# Shaping a helical minibinder against a bacterial peptidylprolyl isomerase

This site, on a peptidylprolyl isomerase from Gammaproteobacteria, mixes aromatic rings with charged side chains and exposed backbone. A 75-residue helical binder has to cover the greasy parts without stranding the polar groups between them.

Target: MTEIINKNKCVEFTYSIFSEEQMIEEILQPIKYVHQNQNSKGLWPRLEQSLEGKKKGDSVSVVLEPENAFGTRNEELVFKERIEMVPKDYQTLGKFVELKDDKGQMKPFFVSKIDKKFIYLDGNHPLAGKKITFKIKILDVREATKEELEEKVVDLN

Starting binder: MFSLFFAAGALYYAKMFGRMDDKSFERQKQRLFEEYKKNGSPIEYQIFKAALKSIKDPEAKKRFREFVDLVEEYQ

In silico complex, binder last:
Amino acid sequence: MTEIINKNKCVEFTYSIFSEEQMIEEILQPIKYVHQNQNSKGLWPRLEQSLEGKKKGDSVSVVLEPENAFGTRNEELVFKERIEMVPKDYQTLGKFVELKDDKGQMKPFFVSKIDKKFIYLDGNHPLAGKKITFKIKILDVREATKEELEEKVVDLN
Amino acid sequence: MFSLFFAAGALYYAKMFGRMDDKSFERQKQRLFEEYKKNGSPIEYQIFKAALKSIKDPEAKKRFREFVDLVEEYQ
Repeated sequence: MTEIINKNKCVEFTYSIFSEEQMIEEILQPIKYVHQNQNSKGLWPRLEQSLEGKKKGDSVSVVLEPENAFGTRNEELVFKERIEMVPKDYQTLGKFVELKDDKGQMKPFFVSKIDKKFIYLDGNHPLAGKKITFKIKILDVREATKEELEEKVVDLN
Repeated sequence: MFSLFFAAGALYYAKMFGRMDDKSFERQKQRLFEEYKKNGSPIEYQIFKAALKSIKDPEAKKRFREFVDLVEEYQ
């Protein structure tokens, strides 16, 4: 009997994340959740909605515009600093360094470029401004156990 | 609502953790843990454990493991 995803089913899945057809992240270890369980948060609502009615072996793609993903780029988080004005510890391409924002909080910035005069710092999430596609593979669907229905934690081990 | 960093960002945070000085790492680790306490769930914990197994860079893996341990103890 093939179970479909609906209320109180325990769903086991893997996923990958793409930006512009390039894989950004892949999780190969299965993840479990209880679908539409009143006692737990579950998956992101758009993801749960996209899984409704699916079954073991199905693949699901969910596309998120930047506004619904990692946001648009904020050019106010992009800095060009004179190289002599920054500590030498900051002068390594590909390192993350912290700078104070306009609220006085330390935020991480990626050292994206260094030339003879300047160091370039980017405080944006690397996926800011990008459309993100989640590709989900459903590995198993079953009735949740009584313990799974009553707990906010579903453990794969 | 579940934060996007939980669904998409685990390996990004590992990379960031592995590429910053010790003081910055401790600060950013604690900030991520506070965000997890506020907006996280057991699903994100499963994702963090799965992501930990995928990390190849030794420094990133060591530091991300410290974060996962905080989350595990909080459970």

All structures and binding outcomes here are computational predictions, with no measurement behind them. A script chooses the binder substitutions, and each design is compared with the parent sequence, the best one so far.

## Design 1: Ala8Val, Arg19Tyr, Gln75Phe

In the binder's first helix, Ala8 rests on target Phe70, and Arg19 hydrogen-bonds to the backbone of target Gly94 and Phe96. Terminal Gln75 grazes target Val153. Predicted binding is judged far worse. The complex cannot be modelled reliably, so contacts offer no explanation.

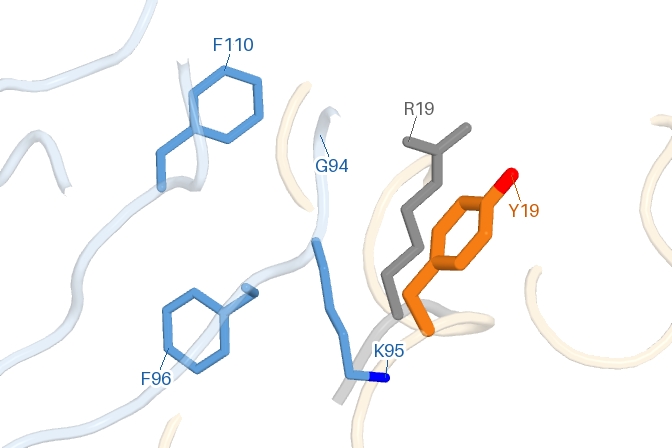
Arg19Tyr near target Gly94, Lys95 and Phe96, with the old side chain gray, the new one orange and target residues blue. The close-ups each come from a single predicted structure, whose polar contacts are dashed; a bond that most other predictions lack is treated as absent in the text.

## Design 2: Gly9Asp, Tyr12Thr

Also in helix 1, Gly9 brushes target Glu25 and Phe70, while Tyr12 covers target Phe96, His125 and Pro126. The variant is predicted to bind more readily and becomes the parent sequence. Asp9 hydrogen-bonds to His125, Thr12 keeps Pro126, and binder Tyr13 takes up Phe96. The smaller threonine may make room for the carboxylate, though neither substitution is tested alone.

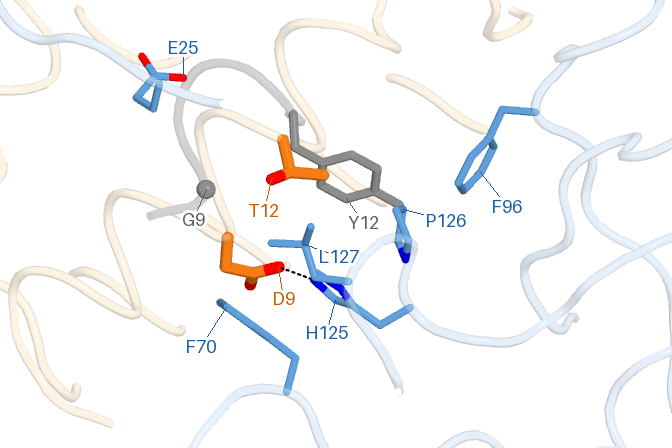
Tyr12Thr and Gly9Asp beside target Phe96, His125 and Pro126.

## Design 3: Leu4Phe, Asp21Leu

Leu4, in the N-terminal loop, lies against target Tyr15 and Phe134; Asp21, in the next loop, skims target Tyr90. What this pair does is reduce predicted binding. Leu21 settles on Tyr90, but the binder moves, Phe4 only grazes target Trp44, and binder Phe5 leaves target Leu64, Ala69 and Phe70. The ring may fit poorly in leucine's place.

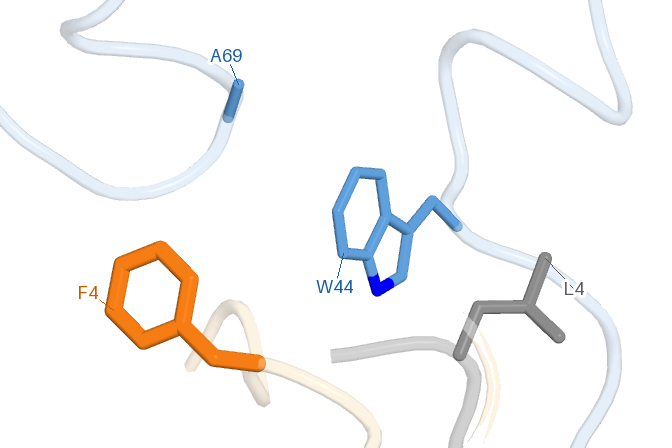
Leu4Phe near target Trp44 and Ala69, with the old binder overlaid on the new pose.

## Design 4: Leu11Phe, Lys15His, Arg19Leu

Along helix 1, Leu11 touches target Glu25, Lys15 hydrogen-bonds to the backbone of target Ile24, and Arg19 pairs backbones with target Phe96. These substitutions make modelled binding weaker. Phe11 adds target Ile27 and Leu19 keeps the pairing, but His15 loses its bond. The binder also slides, pulling Phe5 off target Trp44 and Leu64, which may outweigh the new packing.

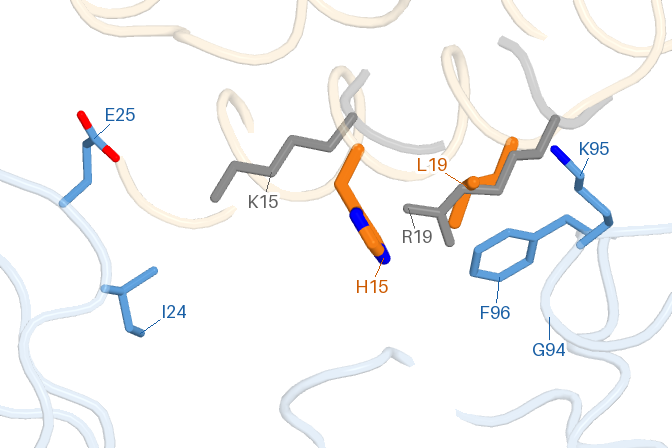
Arg19Leu and Lys15His near target Ile24, Lys95 and Phe96.

## Design 5: Phe5Met, Asp9Asn, Tyr13Arg, Arg19Phe

Phe5 sits among target Trp44, Leu64, Ala69, Phe70 and Phe134. Asp9 bonds to target His125, Tyr13 covers target Phe96 and Pro126, and Arg19 pairs with Phe96's backbone. The predicted effect on binding is a large reduction. Phe19 keeps the pairing, but Met5 and Asn9 turn to target Glu25, and Arg13 finds no lasting partner. Vacating the hydrophobic pocket while losing the histidine bond is plausibly the cost.

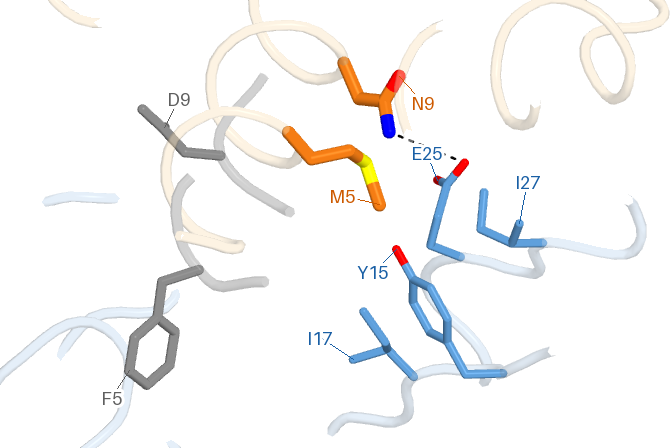
Phe5Met and Asp9Asn near target Tyr15, Glu25 and Ile27, with the old binder overlaid on the new pose.

## Design 6: Leu4Ala, Asp9Ile, Ser24Asp

Leu4 contacts target Tyr15 and Phe134, Asp9 bonds to target His125, and Ser24, in helix 2, bonds to target Glu98. Against the parent sequence, computed binding is much worse. Ala4 loses contact, Ile9 trades its bond for packing against target Phe70, and Asp24 puts a negative charge beside Glu98. Any of these could hurt.

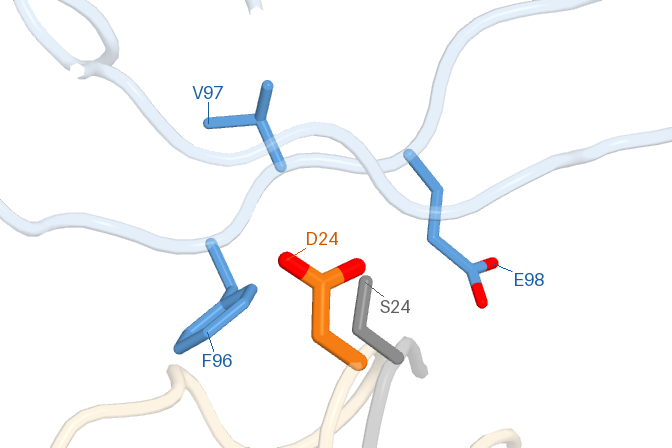
Ser24Asp beside target Phe96, Val97 and Glu98.

## Design 7: Thr12Met, Pro42Asn

Thr12 rests on target Pro126, and Pro42, in helix 3, on target Val153. The variant is expected to bind about as before, so the parent stays. Met12 extends to target Leu127, while Asn42 only skims the target's C-terminal tail. Small gains and losses may cancel.

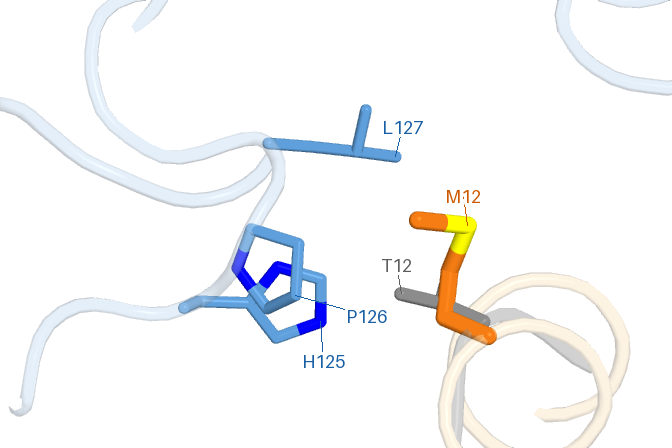
Thr12Met beside target His125, Pro126 and Leu127.

## Design 8: Asp9Glu, Tyr13Phe

Asp9 bonds to target His125, and Tyr13 lies across target Phe96 and Pro126. Together, these conservative substitutions lower predicted binding. Glu9 retains the bond and adds target Phe70, but Phe13 makes no stable contact. Either the longer acid or the missing hydroxyl could be responsible.

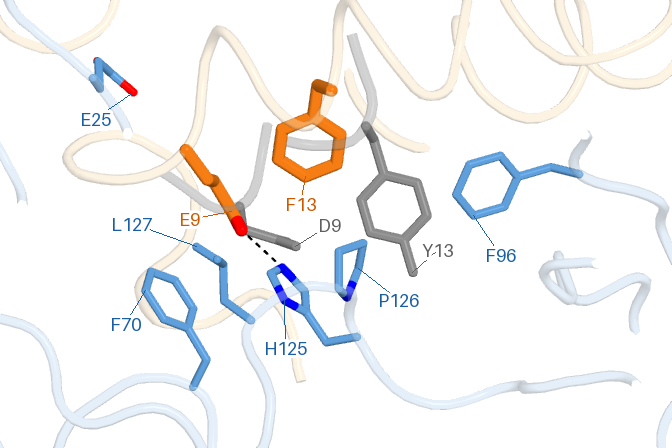
Tyr13Phe and Asp9Glu near target Phe70, Phe96, His125 and Pro126.

## Design 9: Phe2Val, Ala50Asn, Ala51Val

Phe2 leans on target Trp44. In helix 3, Ala50 meets target Gln29 and Ala51 brushes target Ile27. The changes make modelled binding far weaker. All the new side chains touch only lightly, binder Phe5 loses target Phe134, and binder Gln46 loses target Ile31. Bulkier replacements for the alanines may unseat helix 3.

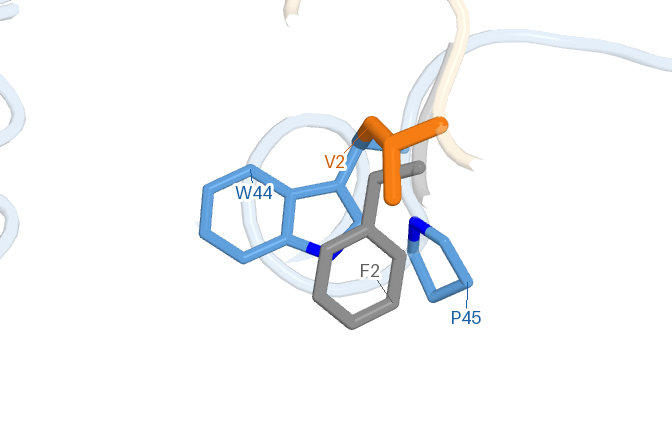
Phe2Val near target Trp44 and Pro45.

## Design 10: Ala7Glu, Leu11Met, Gln75Glu

Ala7, just before helix 1, grazes target Tyr15; Leu11 touches target Glu25; Gln75 is free. The computed effect on binding is a reduction. Met11 keeps Glu25 and Glu75 stays unengaged, while Glu7 reaches target Leu43 and bonds to target Trp44's backbone. The binder shifts, and its Phe2 and Leu4 lose their aromatic partners, probably a poor exchange.

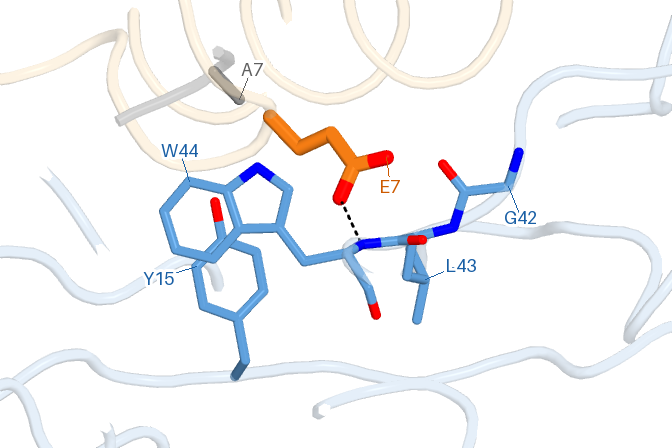
Ala7Glu near target Tyr15, Leu43 and Trp44.

## Design 11: Phe5His, Ser24Tyr

Phe5 fills the pocket around target Trp44, and Ser24 touches target Phe96 and bonds to target Glu98. Predicted binding is judged worse. His5 bonds to the backbone of target Ala69 and keeps target Phe70, but leaves the rest of the pocket. Tyr24 spreads toward target Pro108 without serine's bond, while binder Tyr13 and Gln28 lose Phe96. The tyrosine may crowd this face.

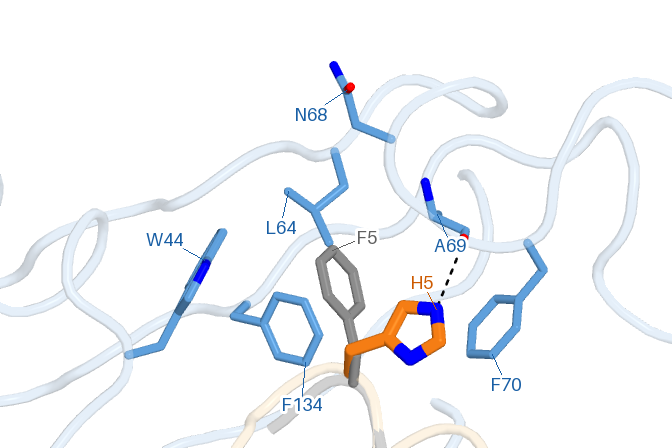
Phe5His among target Trp44, Leu64, Ala69, Phe70 and Phe134.

## Design 12: Phe17Met, Gln28Arg, Ile43Ala

Phe17, in helix 1, has no target partner. Gln28, in helix 2, touches target Phe96, and Ile43, in helix 3, nestles against target Tyr33, Gly42 and Leu43. This variant is predicted to bind far less readily. Met17 remains free and Arg28 forms a salt bridge with target Glu98, but Ala43 loses contact. Alanine is probably too short to anchor helix 3.

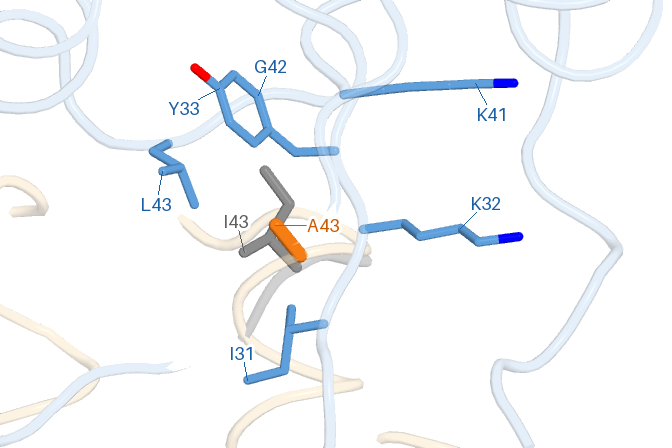
Ile43Ala near target Tyr33, Gly42 and Leu43.

## Design 13: Phe2Leu, Lys15Tyr

Phe2 contacts target Trp44, and Lys15 bonds to target Ile24's backbone. The pair leaves predicted binding essentially as it was, and the parent is kept. Leu2 disengages, while Tyr15 of the binder takes over target Phe96 from binder Tyr13, Ser24 and Gln28. Neither original contact seems indispensable.

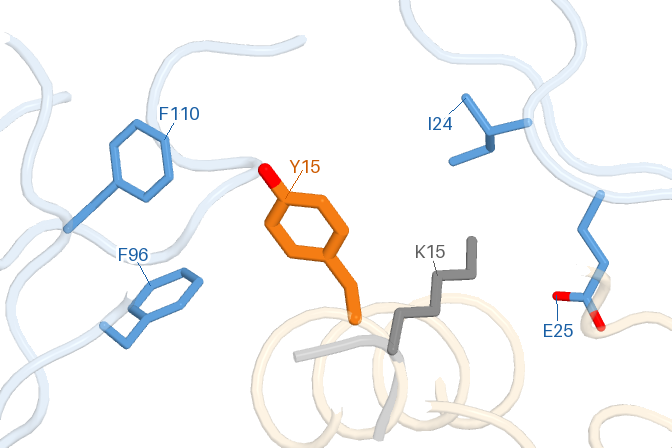
Lys15Tyr near target Ile24, Glu25 and Phe96.

## Design 14: Phe5His, Arg27Asn, Ile47Val, Lys53Arg

Phe5 occupies its pocket, and Arg27, in helix 2, forms a salt bridge with target Glu98. In helix 3, Ile47 meets target Tyr15, Ile27 and Ile31, and Lys53 bonds to target Gln29. Modelled binding is about the same, so nothing is carried forward. His5 again bonds to target Ala69, Asn27 hydrogen-bonds to Glu98, and Val47 and Arg53 keep their partners. Histidine can thus be tolerated, which makes Ser24Tyr the likelier liability in design 11.

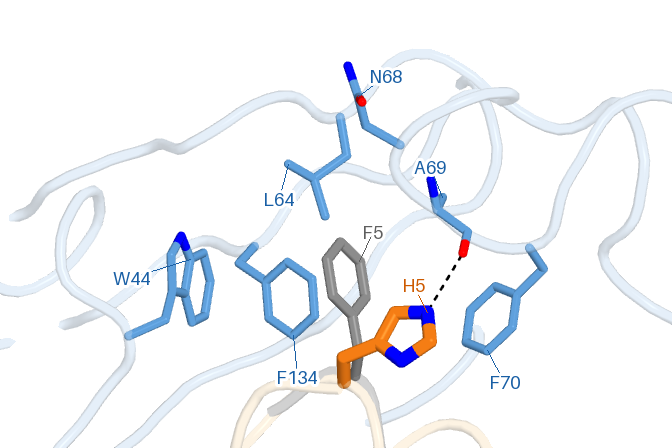
Phe5His near target Trp44, Ala69 and Phe70.

## Design 15: Phe2Leu, Lys15Gln, Ile43Tyr

Phe2 touches target Trp44, Lys15 bonds to target Ile24, and Ile43 sits against target Tyr33, Gly42 and Leu43. The predicted effect is a steep drop in binding. Leu2 makes only glancing contact and Gln15 nothing lasting. Tyr43 keeps Tyr33 but exchanges Gly42 and Leu43 for target Val154. Since Phe2Leu was tolerated earlier, suspicion falls on the oversized tyrosine or the idle glutamine.

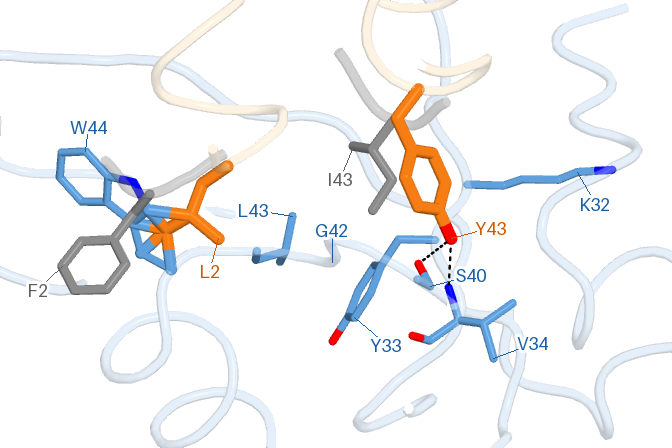
Ile43Tyr and Phe2Leu near target Tyr33, Gly42, Leu43 and Trp44.

## Design 16: Asp9Phe, Ala14Ile, Gln28Val, Ala50Asn

Asp9 bonds to target His125, Ala14 in helix 1 is unengaged, Gln28 touches target Phe96, and Ala50 meets target Gln29. Computed binding comes out far worse. Phe9 lies against His125 without a hydrogen bond, Ile14 stays free, Val28 skims target Glu98, and Asn50 bonds to Gln29's backbone. Binder Arg19 and Ser24 also lose their hydrogen bonds, so the damage may be widely shared.

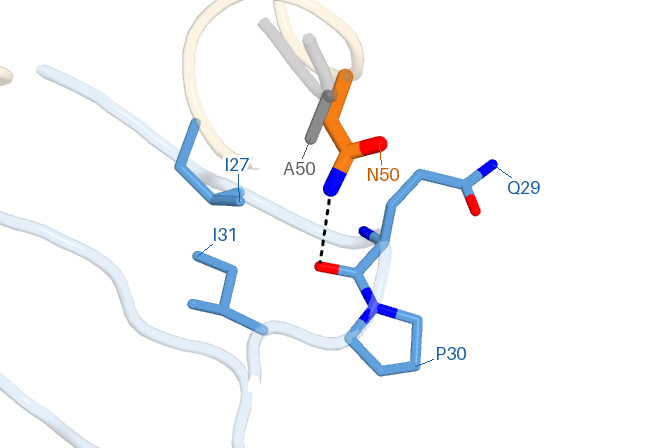
Ala50Asn beside target Ile27, Gln29 and Ile31.

## Design 17: Ala7Gly, Phe25Tyr, Gln28Phe

Ala7 brushes target Tyr15. In helix 2, Phe25 has no target partner and Gln28 touches target Phe96. The variant is predicted to bind more readily and becomes the parent sequence. Gly7 and Tyr25 add no contacts, but Phe28 lies against target Glu98 and Pro108. The binder resettles: Phe2 and Leu4 let go of their partners, Ala8 reaches target Phe134, and Leu11's backbone bonds to target Glu25. Ring packing against proline may help, as may glycine's flexibility.

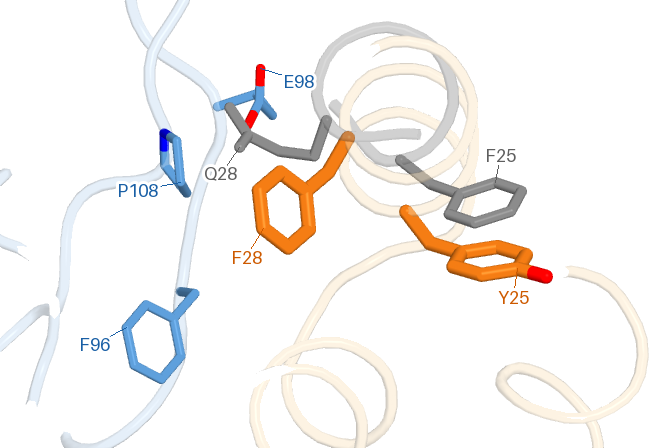
Gln28Phe and Phe25Tyr near target Phe96, Glu98 and Pro108.

## Design 18: Phe5Tyr, Ile43Val, Glu44Met, Lys49Gln

In the new parent, Phe5 touches target Trp44 and bonds to it through the backbone. In helix 3, Ile43 meets target Tyr33, Gly42 and Leu43, Glu44 grazes target Lys41, and Lys49 is free. These substitutions boost predicted binding and are kept. Tyr5 fills the pocket of target Trp44, Leu47, Leu64, Ala69, Phe70 and Phe134. Val43 retains Tyr33 and Leu43, Met44 rests against Trp44, and Gln49 skims target Gln29. Fuller burial around the tryptophan is a plausible shared cause.

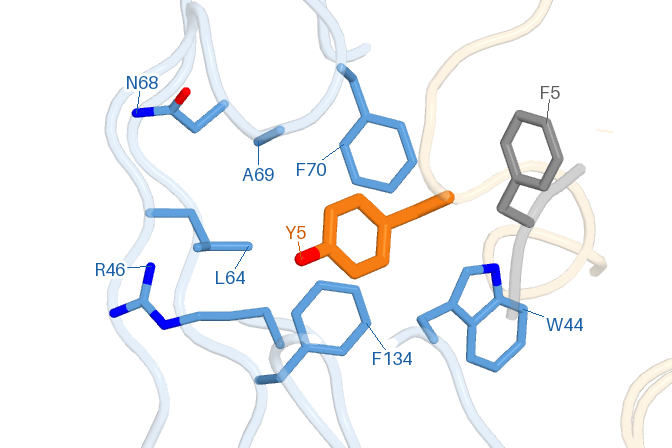
Phe5Tyr among target Trp44, Leu64, Phe70 and Phe134, with the old binder overlaid on the new pose.

## The resulting binder

Design 18 is the best overall, combining the substitutions of designs 2, 17 and 18. Its predicted binding is far better than the starting binder's, and its interface is modelled with confidence.

Final binder: MFSLYFGADALTYAKMFGRMDDKSYERFKQRLFEEYKKNGSPVMYQIFQAALKSIKDPEAKKRFREFVDLVEEYQ

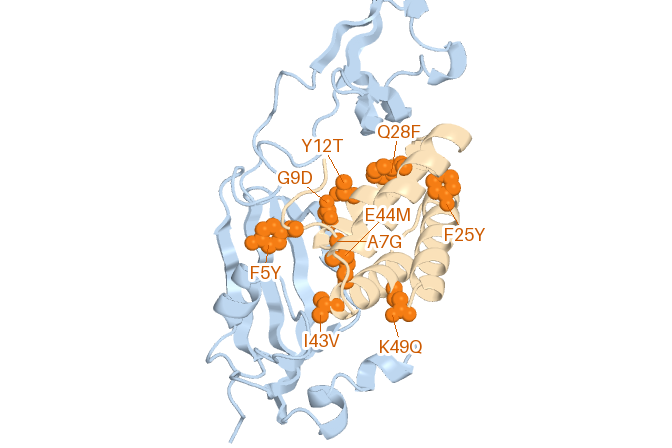
The final complex, with the target pale blue, the binder pale orange and side chains that differ from the start as orange spheres.

## What this target wants

The predictions favor an aromatic ring at binder position 5, in the pocket between target Trp44, Phe70 and Phe134, with Met44 alongside the tryptophan. They favor Asp9 facing target His125, and Thr12 touching target Pro126 and hydrogen-bonding to target Glu25. Binder Met16, Arg19 and Met20 cover target Phe96, while Ser24, Arg27, Phe28 and Arg31 surround target Glu98. Helix 3 appears to need medium, branched hydrophobic side chains at 43 and 47, against target Tyr33 and Ile31 respectively.

The models argue against an acid or a bulky ring at binder position 24, alanine or tyrosine at 43, asparagine at 50, and replacing Asp9 or Arg19. Every substitution was made in combination, so these preferences remain inferences.